# Fitting a nanobody to the helices of ribosomal protein bS20

Alanine and leucine offer a binder little polar chemistry, while lysine and arginine offer charge on long, mobile arms. This site on bacterial small ribosomal subunit protein bS20 had both, on a largely helical surface. The problem was to cover the nonpolar parts while leaving the charges either paired or in water.

Target sequence: MPNIKSAKKRVLVSKRRNAENTAKKSRVKTAVKKYNAAIAAGDVALAEQLLPATVSVIDRATSDGVFHPNTAARKKATLCRALDKLKKNA

Starting nanobody: QVQLQESGGGSVQAGGSLRLSCVASGSFSGIIYMDWYRQAPGKQRELVAGIASTGYTIYGDFVKGRFTISRDNAKNTVYLQMDSLKPEDTAVYYCAALVQDPSGDYDFYWGHGTQVTVSS

Folding the sequences together gives this model.
Amino acid sequence: MPNIKSAKKRVLVSKRRNAENTAKKSRVKTAVKKYNAAIAAGDVALAEQLLPATVSVIDRATSDGVFHPNTAARKKATLCRALDKLKKNA
Amino acid sequence: QVQLQESGGGSVQAGGSLRLSCVASGSFSGIIYMDWYRQAPGKQRELVAGIASTGYTIYGDFVKGRFTISRDNAKNTVYLQMDSLKPEDTAVYYCAALVQDPSGDYDFYWGHGTQVTVSS
């Protein structure tokens, strides 16, 4: 078993990593919120500008281990379907 | 490449008002969103408000109509009018922007922050 010094280091590293992951999830949540608001408003032009930026934030978070690749793929597919649906109904 | 400079922070009593400003400068082809975030000691940074280049706005749930975001595209400036301020609004307020650079890539920039202190 690691000594007390090693256990204290692991706790400190874990707390820092958890805070970083929470911040990265929050950035994804904000980006998706902005995109969904554009979709709800029917603003095709804004949604088209936001989509690649939102995908990029999701991909960066996935690369950092914040999301499972399957979760990221579903999130991106949902974003794309929402825009396609909006364009079809416009 | 892009600099964001906040101004207008300060101290006020509860119930008071402040207006924050943020000017974007540098090299970019467009600013898609300009935002205000805030961070109180020991808390996560949270979205206060955002405004798109088209004028579309979004607010954090805690705002409840007390804050109004606006934008002057000609000056690359975003404003946050904060009314009915509460001690809970005490935080460092950060300007942020989602920018398309001249090469077509998207980047997110932060300002340095301005302190808002609301005393009871």
């Amino acid at each position: 078993m690691p000594n007390i010094k090693s256990a204290k280091k692991r706790v400190l590293v874990s707390k820092r990593r958890n805070a970083e992951n929470t911040a990265k999830k929050s950035r994804v949540k904000t980006a998706v919120k902005k995109y969904n608001a554009a979709i709800a408003a029917g603003d095709v032009a804004l949604a088209e500008q936001l989509l690649p930026a939102t995908v990029s934030v999701i991909d960066r978070a996935t690369s950092d281990g914040v999301f499972h690749p399957n979760t990221a793929a579903r999130k991106k597919a949902t974003l794309c379907r929402a825009l396609d649906k909006l364009k079809k109904n416009a | 490449q892009v600099q964001l400079q906040e101004s207008g922070g300060g101290s006020v009593q509860a119930g008071g008002s402040l207006r924050l400003s943020c000017v974007a400068s540098g090299s970019f082809s467009g600013i898609i969103y300009m935002d205000w975030y805030r961070q109180a000691p020991g808390k996560q940074r949270e979205l206060v408000a955002g405004i798109a280049s088209t004028g579309y706005t979004i607010y954090g749930d805690f705002v409840k109509g007390r804050f109004t975001i606006s934008r002057d595209n000609a000056k690359n400036t975003v404003y946050l009018q904060m009314d009915s301020l509460k001690p809970e609004d005490t935080a460092v307020y950060y300007c942020a922007a989602l920018v398309q650079d001249p090469s077509g890539d998207y980047d997110f920039y932060w300002g340095h922050g301005t302190q808002v202190t609301v005393s009871s």

Nothing was measured in a laboratory: structures and outcomes alike came from computer prediction. Residues are numbered sequentially along each chain, without an antibody numbering scheme. A script chose the swaps in the binder, and each variant was compared with the working design, the best one up to that point.

## Tyr33Gln/Asp35Trp

This pair of CDR1 swaps was expected to hurt. The binder's Tyr33 had rested against target Lys34 and Leu50, and its Asp35 had formed a salt bridge with the same lysine. The variant could not be placed reliably, so its contacts were unknown. Losing both a ring and a countercharge may have left that lysine poorly served.

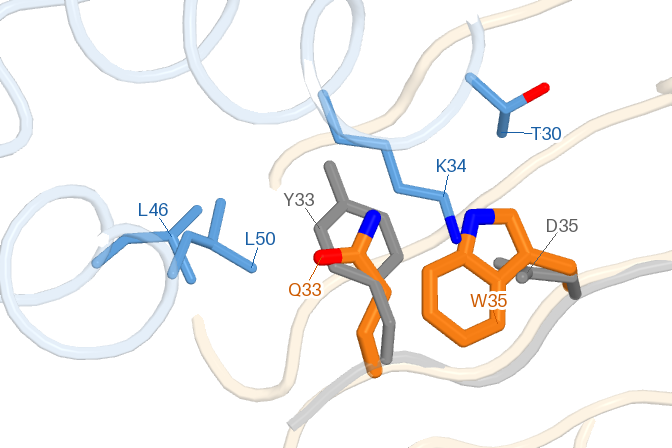
Tyr33Gln/Asp35Trp laid onto the earlier pose near target Lys34 and Leu50, with old side chains gray, new ones orange and target residues blue. Throughout, dashed lines are the polar contacts of just the one model drawn; only those that persist from model to model count as bonds in the text.

## Asp35Phe/Tyr56Arg

These swaps were expected to reduce affinity. In CDR2, the binder's Tyr56 had covered target Ala37, Ala41 and Leu46 and hydrogen-bonded to the Ala37 backbone. No dependable pose emerged. Arginine plausibly suited that nonpolar patch less well, while phenylalanine could not replace the binder's salt bridge from position 35.

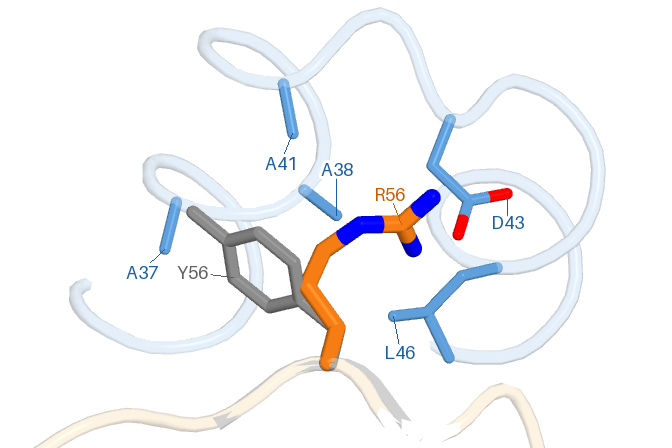
Tyr56Arg laid onto the earlier pose, near target Ala37, Ala41 and Leu46.

## Asp35Glu/Tyr56Asp

Putting acids at the same two positions was also expected to hurt. Glutamate kept the charge that had paired with target Lys34 but lengthened its reach, while aspartate replaced a broad ring with a small charged group. The binding arrangement was uncertain, and either altered reach or lost nonpolar cover could have been responsible.

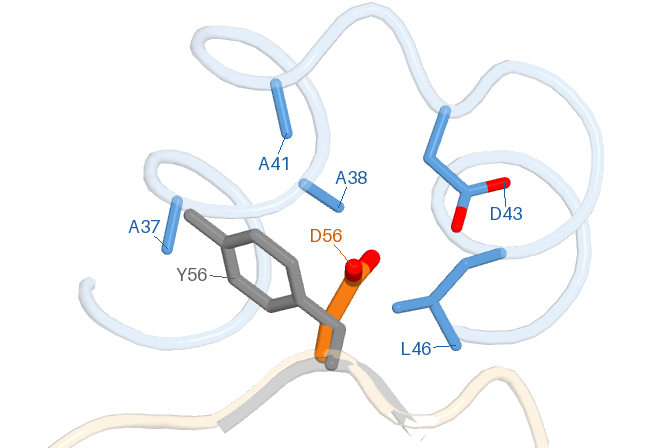
Tyr56Asp laid onto the earlier pose, near target Ala37, Ala41 and Leu46.

## Ile58Trp/Tyr106Leu

The prediction for this variant was reduced affinity. The binder's Ile58, in CDR2, had leaned on target Lys34, and its Tyr106, in CDR3, had lain over target Pro52 and Ala53. Both replacements were hydrophobic but differently shaped. Tryptophan may have crowded the lysine, though no trustworthy pose was available to check this.

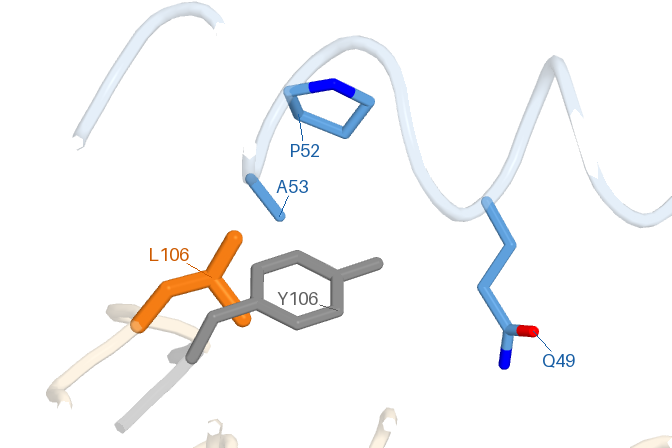
Tyr106Leu with target Gln49, Pro52 and Ala53.

## Tyr33Gln/Tyr106Thr

Replacing these two tyrosines was expected to hurt badly. Smaller polar side chains took over from rings that had touched target Lys34, Leu50, Pro52 and Ala53, and the binder found no convincing placement. Both variants containing Tyr33Gln had now fared poorly, suggesting that this ring mattered, although neither tested it alone.

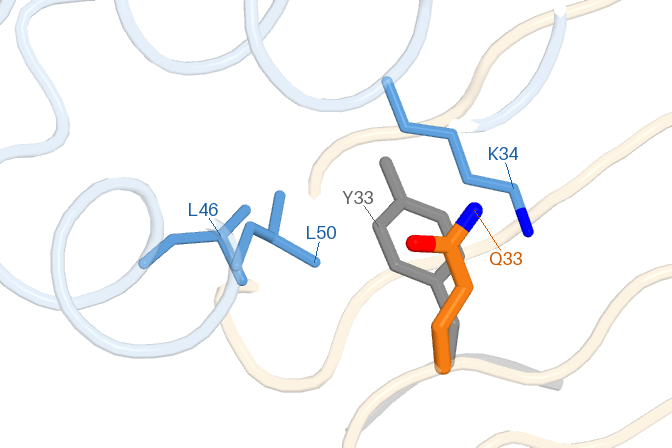
Tyr33Gln laid onto the earlier pose, near target Lys34, Leu46 and Leu50.

## Ile32Tyr/Tyr33Trp/Phe108Tyr

This trio was expected to reduce affinity. The binder's Ile32 had touched target Gln49, its Tyr33 had met Lys34 and Leu50, and its Phe108, in CDR3, had lain against Arg27. Every swap enlarged a side chain, so crowding was a possible cause, but the modelled complex was too uncertain to show it.

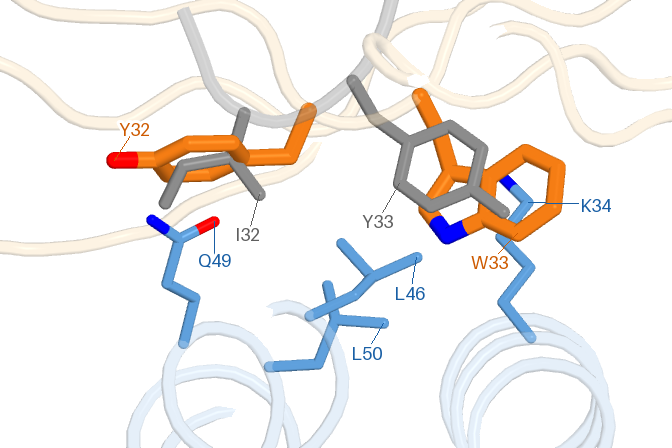
Tyr33Trp and Ile32Tyr with target Lys34, Gln49 and Leu50.

## Tyr106Ala/Asp107Gln

These CDR3 swaps were expected to enhance affinity greatly, and the variant became the working design. The binder's Ala106 gave up the tyrosine's contacts with target Pro52 and Ala53, and its position 107 had no lasting contact before or after. The contacts therefore did not explain the gain. Less bulk or charge may have let the loop settle better.

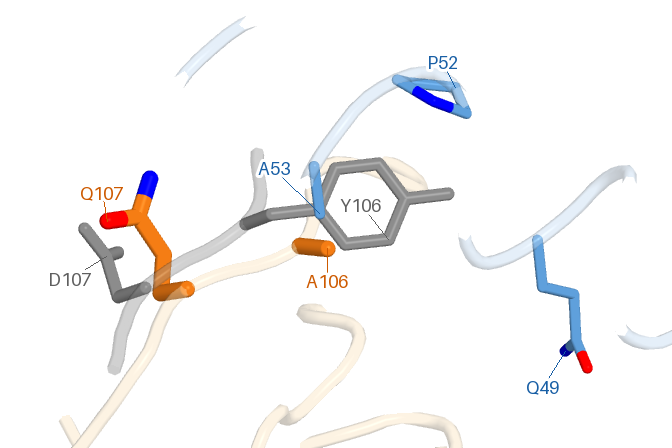
Tyr106Ala/Asp107Gln with target Gln49, Pro52 and Ala53.

## Tyr33Phe/Phe108Trp

Conservative as they looked, these swaps were expected to hurt considerably. The binder's Phe33 still met target Lys34 and Leu50, and its Trp108 only grazed Lys34, as Phe108 did in the working design. With those contacts unchanged, the cause was unclear; the missing hydroxyl and the larger ring were both candidates.

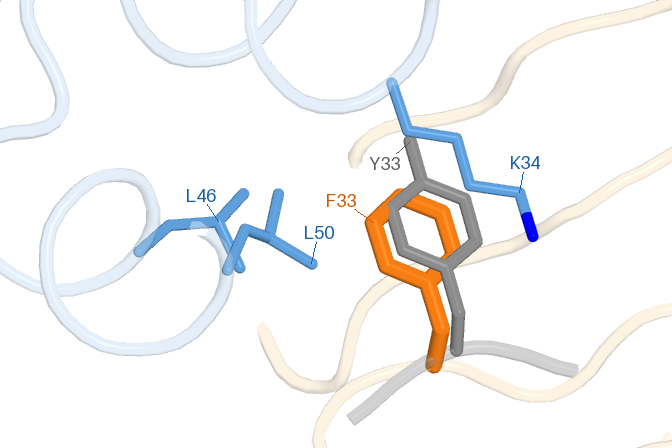
Tyr33Phe with target Lys34, Leu46 and Leu50.

## Tyr33Arg/Ile58Leu/Ala106Phe

A large drop in affinity was expected here. The binder's Tyr33 and Ile58 had both touched target Lys34, so the swaps brought a like charge and a reshaped neighbour to that lysine, besides returning a ring to binder position 106. Repulsion was a reasonable suspicion, but no reliable pose supported it.

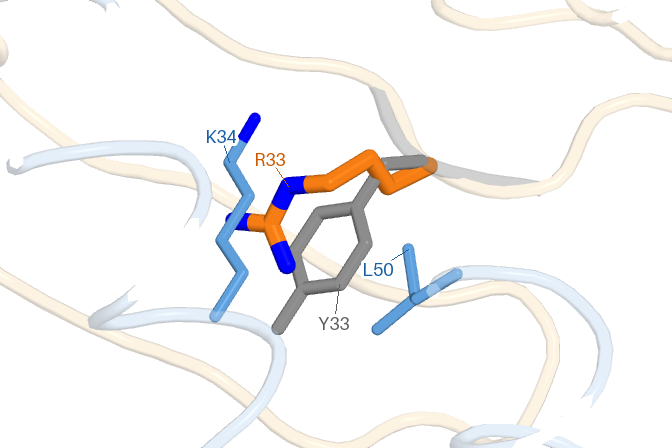
Tyr33Arg laid onto the earlier pose, near target Lys34 and Leu50.

## Ala52Phe/Tyr59Glu

This CDR2 pair was expected to hurt substantially. The binder's Ala52 had sat against target Leu46, and its Tyr59 had made a backbone hydrogen bond to target Lys33. The variant's position was unresolved. Since glutamate could in principle keep a backbone bond, lack of room for phenylalanine seemed the simpler explanation.

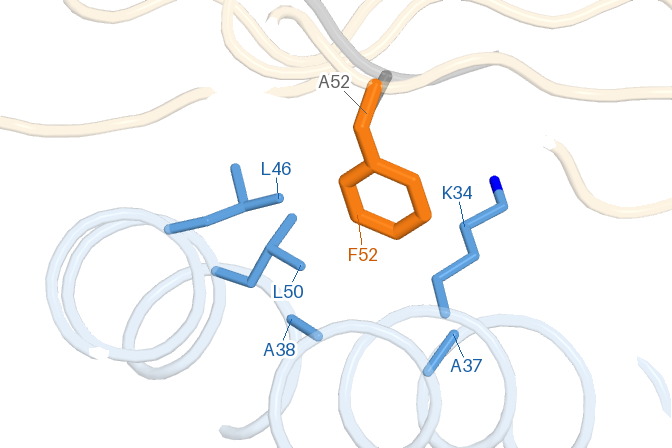
Ala52Phe with target Ala37, Leu46 and Leu50.

## Ile31Met/Ile58Glu

Affinity was expected to fall sharply with these swaps. In the binder, position 31 of CDR1 remained without a stable contact, while Glu58 replaced nonpolar contact with a salt bridge to target Lys34. The binder moved, gaining a hydrogen bond from its Ser53 to target Gln49 and contacts with target Leu46 and Ala53, but losing its backbone bond to target Lys33. Because its Asp35 already paired with the target's Lys34, another acid may not have repaid the cost of shedding water.

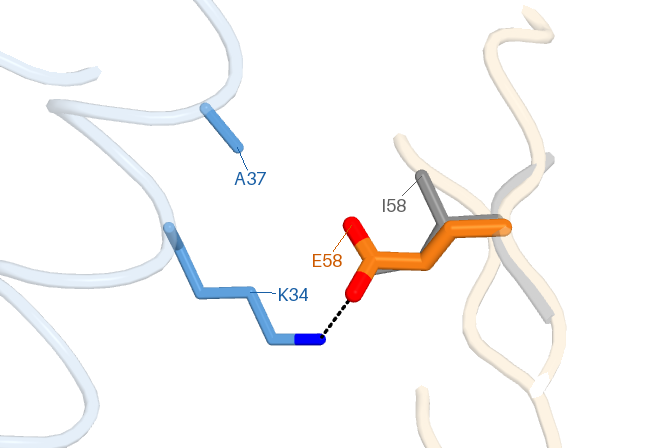
Ile58Glu with target Lys34 and Ala37, the old binder laid onto the new pose.

## Ile32Arg/Asp35Glu

This combination was expected to do serious harm. In the working design, the binder's Ile32 touched target Gln49 and Leu50, and its Asp35 paired with target Lys34. No credible complex was predicted. Arginine may have been a poor neighbour for leucine, and the longer acid may have misplaced its charge.

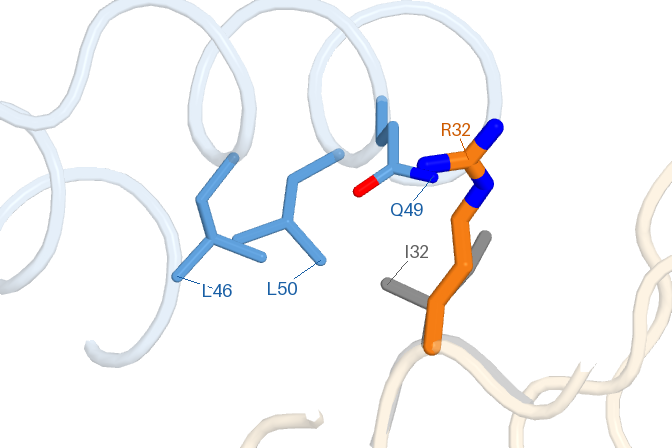
Ile32Arg laid onto the earlier pose, near target Leu46, Gln49 and Leu50.

## Tyr59Leu/Asp105Gln

These swaps were expected to help, and both were carried forward. The binder's Leu59 kept the backbone hydrogen bond to target Lys33, which evidently needed no tyrosine ring, and position 105 in CDR3 still had no persistent partner. The unchanged binder residue Asp61 gained salt bridges with target Lys29 and Lys33, so the benefit may have been indirect.

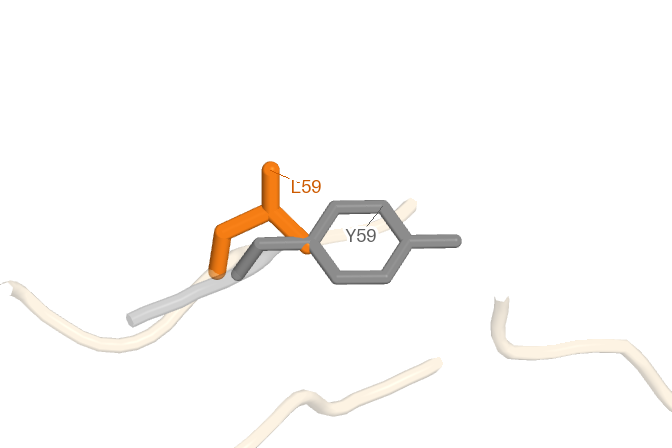
Tyr59Leu, with no target residue close enough to be drawn.

## Asp35Glu/Thr54Asp/Phe108Ser

Together these swaps were expected to reduce affinity markedly. The binder's Thr54, in CDR2, had brushed target Asp43 and Leu46, so an acid there risked repulsion. The other swaps lengthened the partner of target Lys34 and removed a ring that had skimmed it. With no firm pose, these possible causes could not be separated.

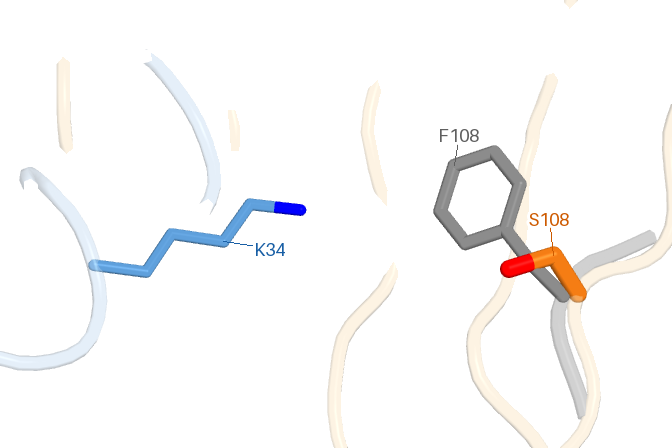
Phe108Ser laid onto the earlier pose, near target Lys34.

## Ile32Leu/Leu98Phe/Gln107Asp

This variant was expected to enhance affinity and became the working design. In CDR3, the binder's Leu98 had touched only target Ala53, whereas Phe98 reached Ala31, Leu50, Ala53 and Val57. The restored Asp107 formed salt bridges with target Arg27 and Arg60, and the binder's Leu32 kept target Leu50 but left Gln49.

The binder also repositioned. Its Ser53 and Gln105 hydrogen-bonded to target Gln49 and Arg60 respectively, and its Ala106 met target Ala53. It gave up contacts from its Tyr56, Ile58 and Leu59 to target Asp43, Lys34 and Lys33. Broader nonpolar cover and paired arginines probably outweighed those losses, though no swap was isolated. Asp107 had lacked a partner in the starting design, so its value appeared to depend on the pose.

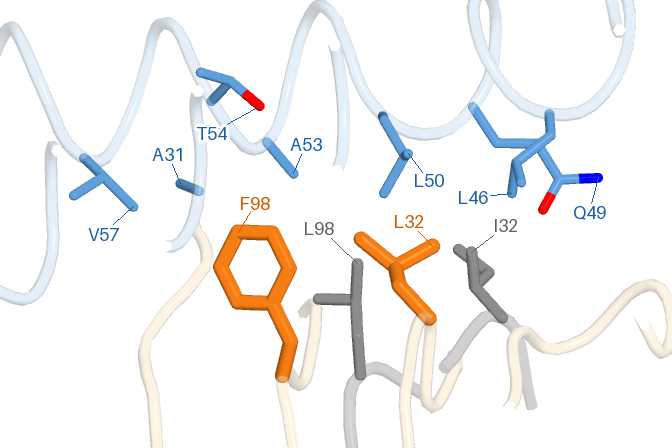
Leu98Phe and Ile32Leu with target Ala31, Leu50, Ala53 and Val57.

## Asp107Tyr/Phe108Glu

Exchanging the order of acid and ring was expected to hurt severely. The binder's Tyr107 lost both salt bridges and merely grazed target Arg60. Its Glu108 paired with target Arg27 but gave up the phenylalanine's contacts with Thr30 and Ala31. The binder's Ile58 regained target Lys34, yet its Phe98 lost target Ala31 and Leu50, and the hydrogen bond to target Gln49 vanished. The new ion pair apparently could not compensate.

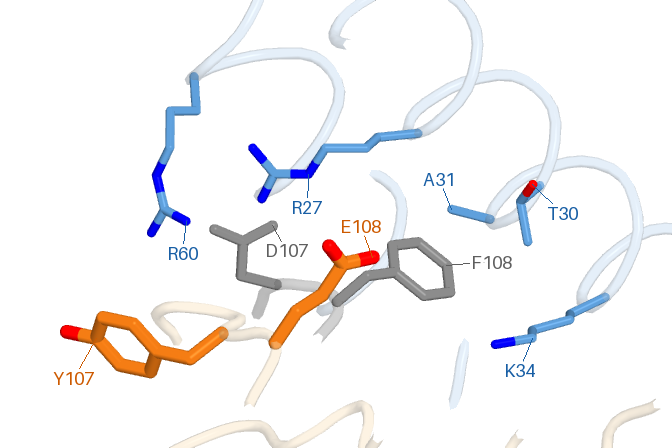
Phe108Glu and Asp107Tyr with target Arg27, Thr30, Ala31 and Arg60.

## The best design and what bS20 wants

The best design carried Ile32Leu/Tyr59Leu/Leu98Phe/Asp105Gln/Tyr106Ala, with position 107 back at aspartate. Its interface was modelled with confidence, and it was expected to bind far better than the starting nanobody.

Final sequence: QVQLQESGGGSVQAGGSLRLSCVASGSFSGILYMDWYRQAPGKQRELVAGIASTGYTILGDFVKGRFTISRDNAKNTVYLQMDSLKPEDTAVYYCAAFVQDPSGQADFYWGHGTQVTVSS

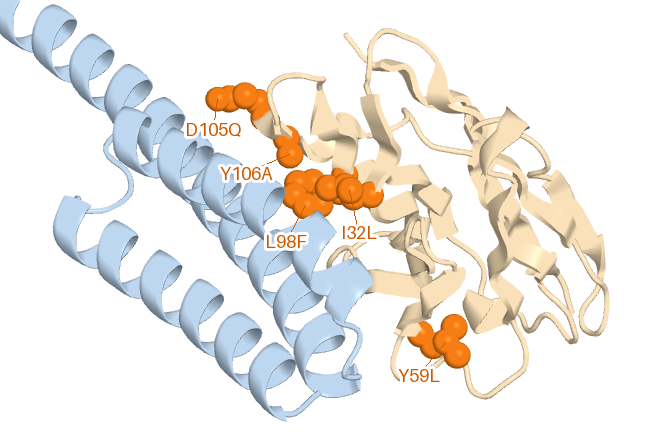
The whole final complex, with the target pale blue, the binder pale orange and side chains that differ from the start as orange spheres.

The predictions favored a nonpolar centre. The binder's Phe98 spanned target Ala31, Leu50, Ala53 and Val57, with its Leu32 and Tyr33 also against the target's Leu50. Its small Ala52 and Thr54 joined Tyr56 around target Leu46, and its Phe108 covered target Arg27, Thr30 and Ala31.

Around that centre they favored short, well-placed acids: binder Asp35 for target Lys34, and binder Asp107 for target Arg27 and Arg60. Neutral polar side chains, the binder's Ser53 and Gln105, supplied hydrogen bonds. A small residue suited binder position 106, where alanine touched target Ala53 and made backbone hydrogen bonds to target Ser56 and Arg60.

The predictions disfavored variants that replaced the binder's Tyr33, Asp35, Tyr56 or Phe108, added bulk at position 52, or put charge at positions 32, 54 or 58. Because swaps always came in groups, these were patterns rather than single-residue verdicts. Above all, the predictions argued against trading nonpolar contact for a new salt bridge.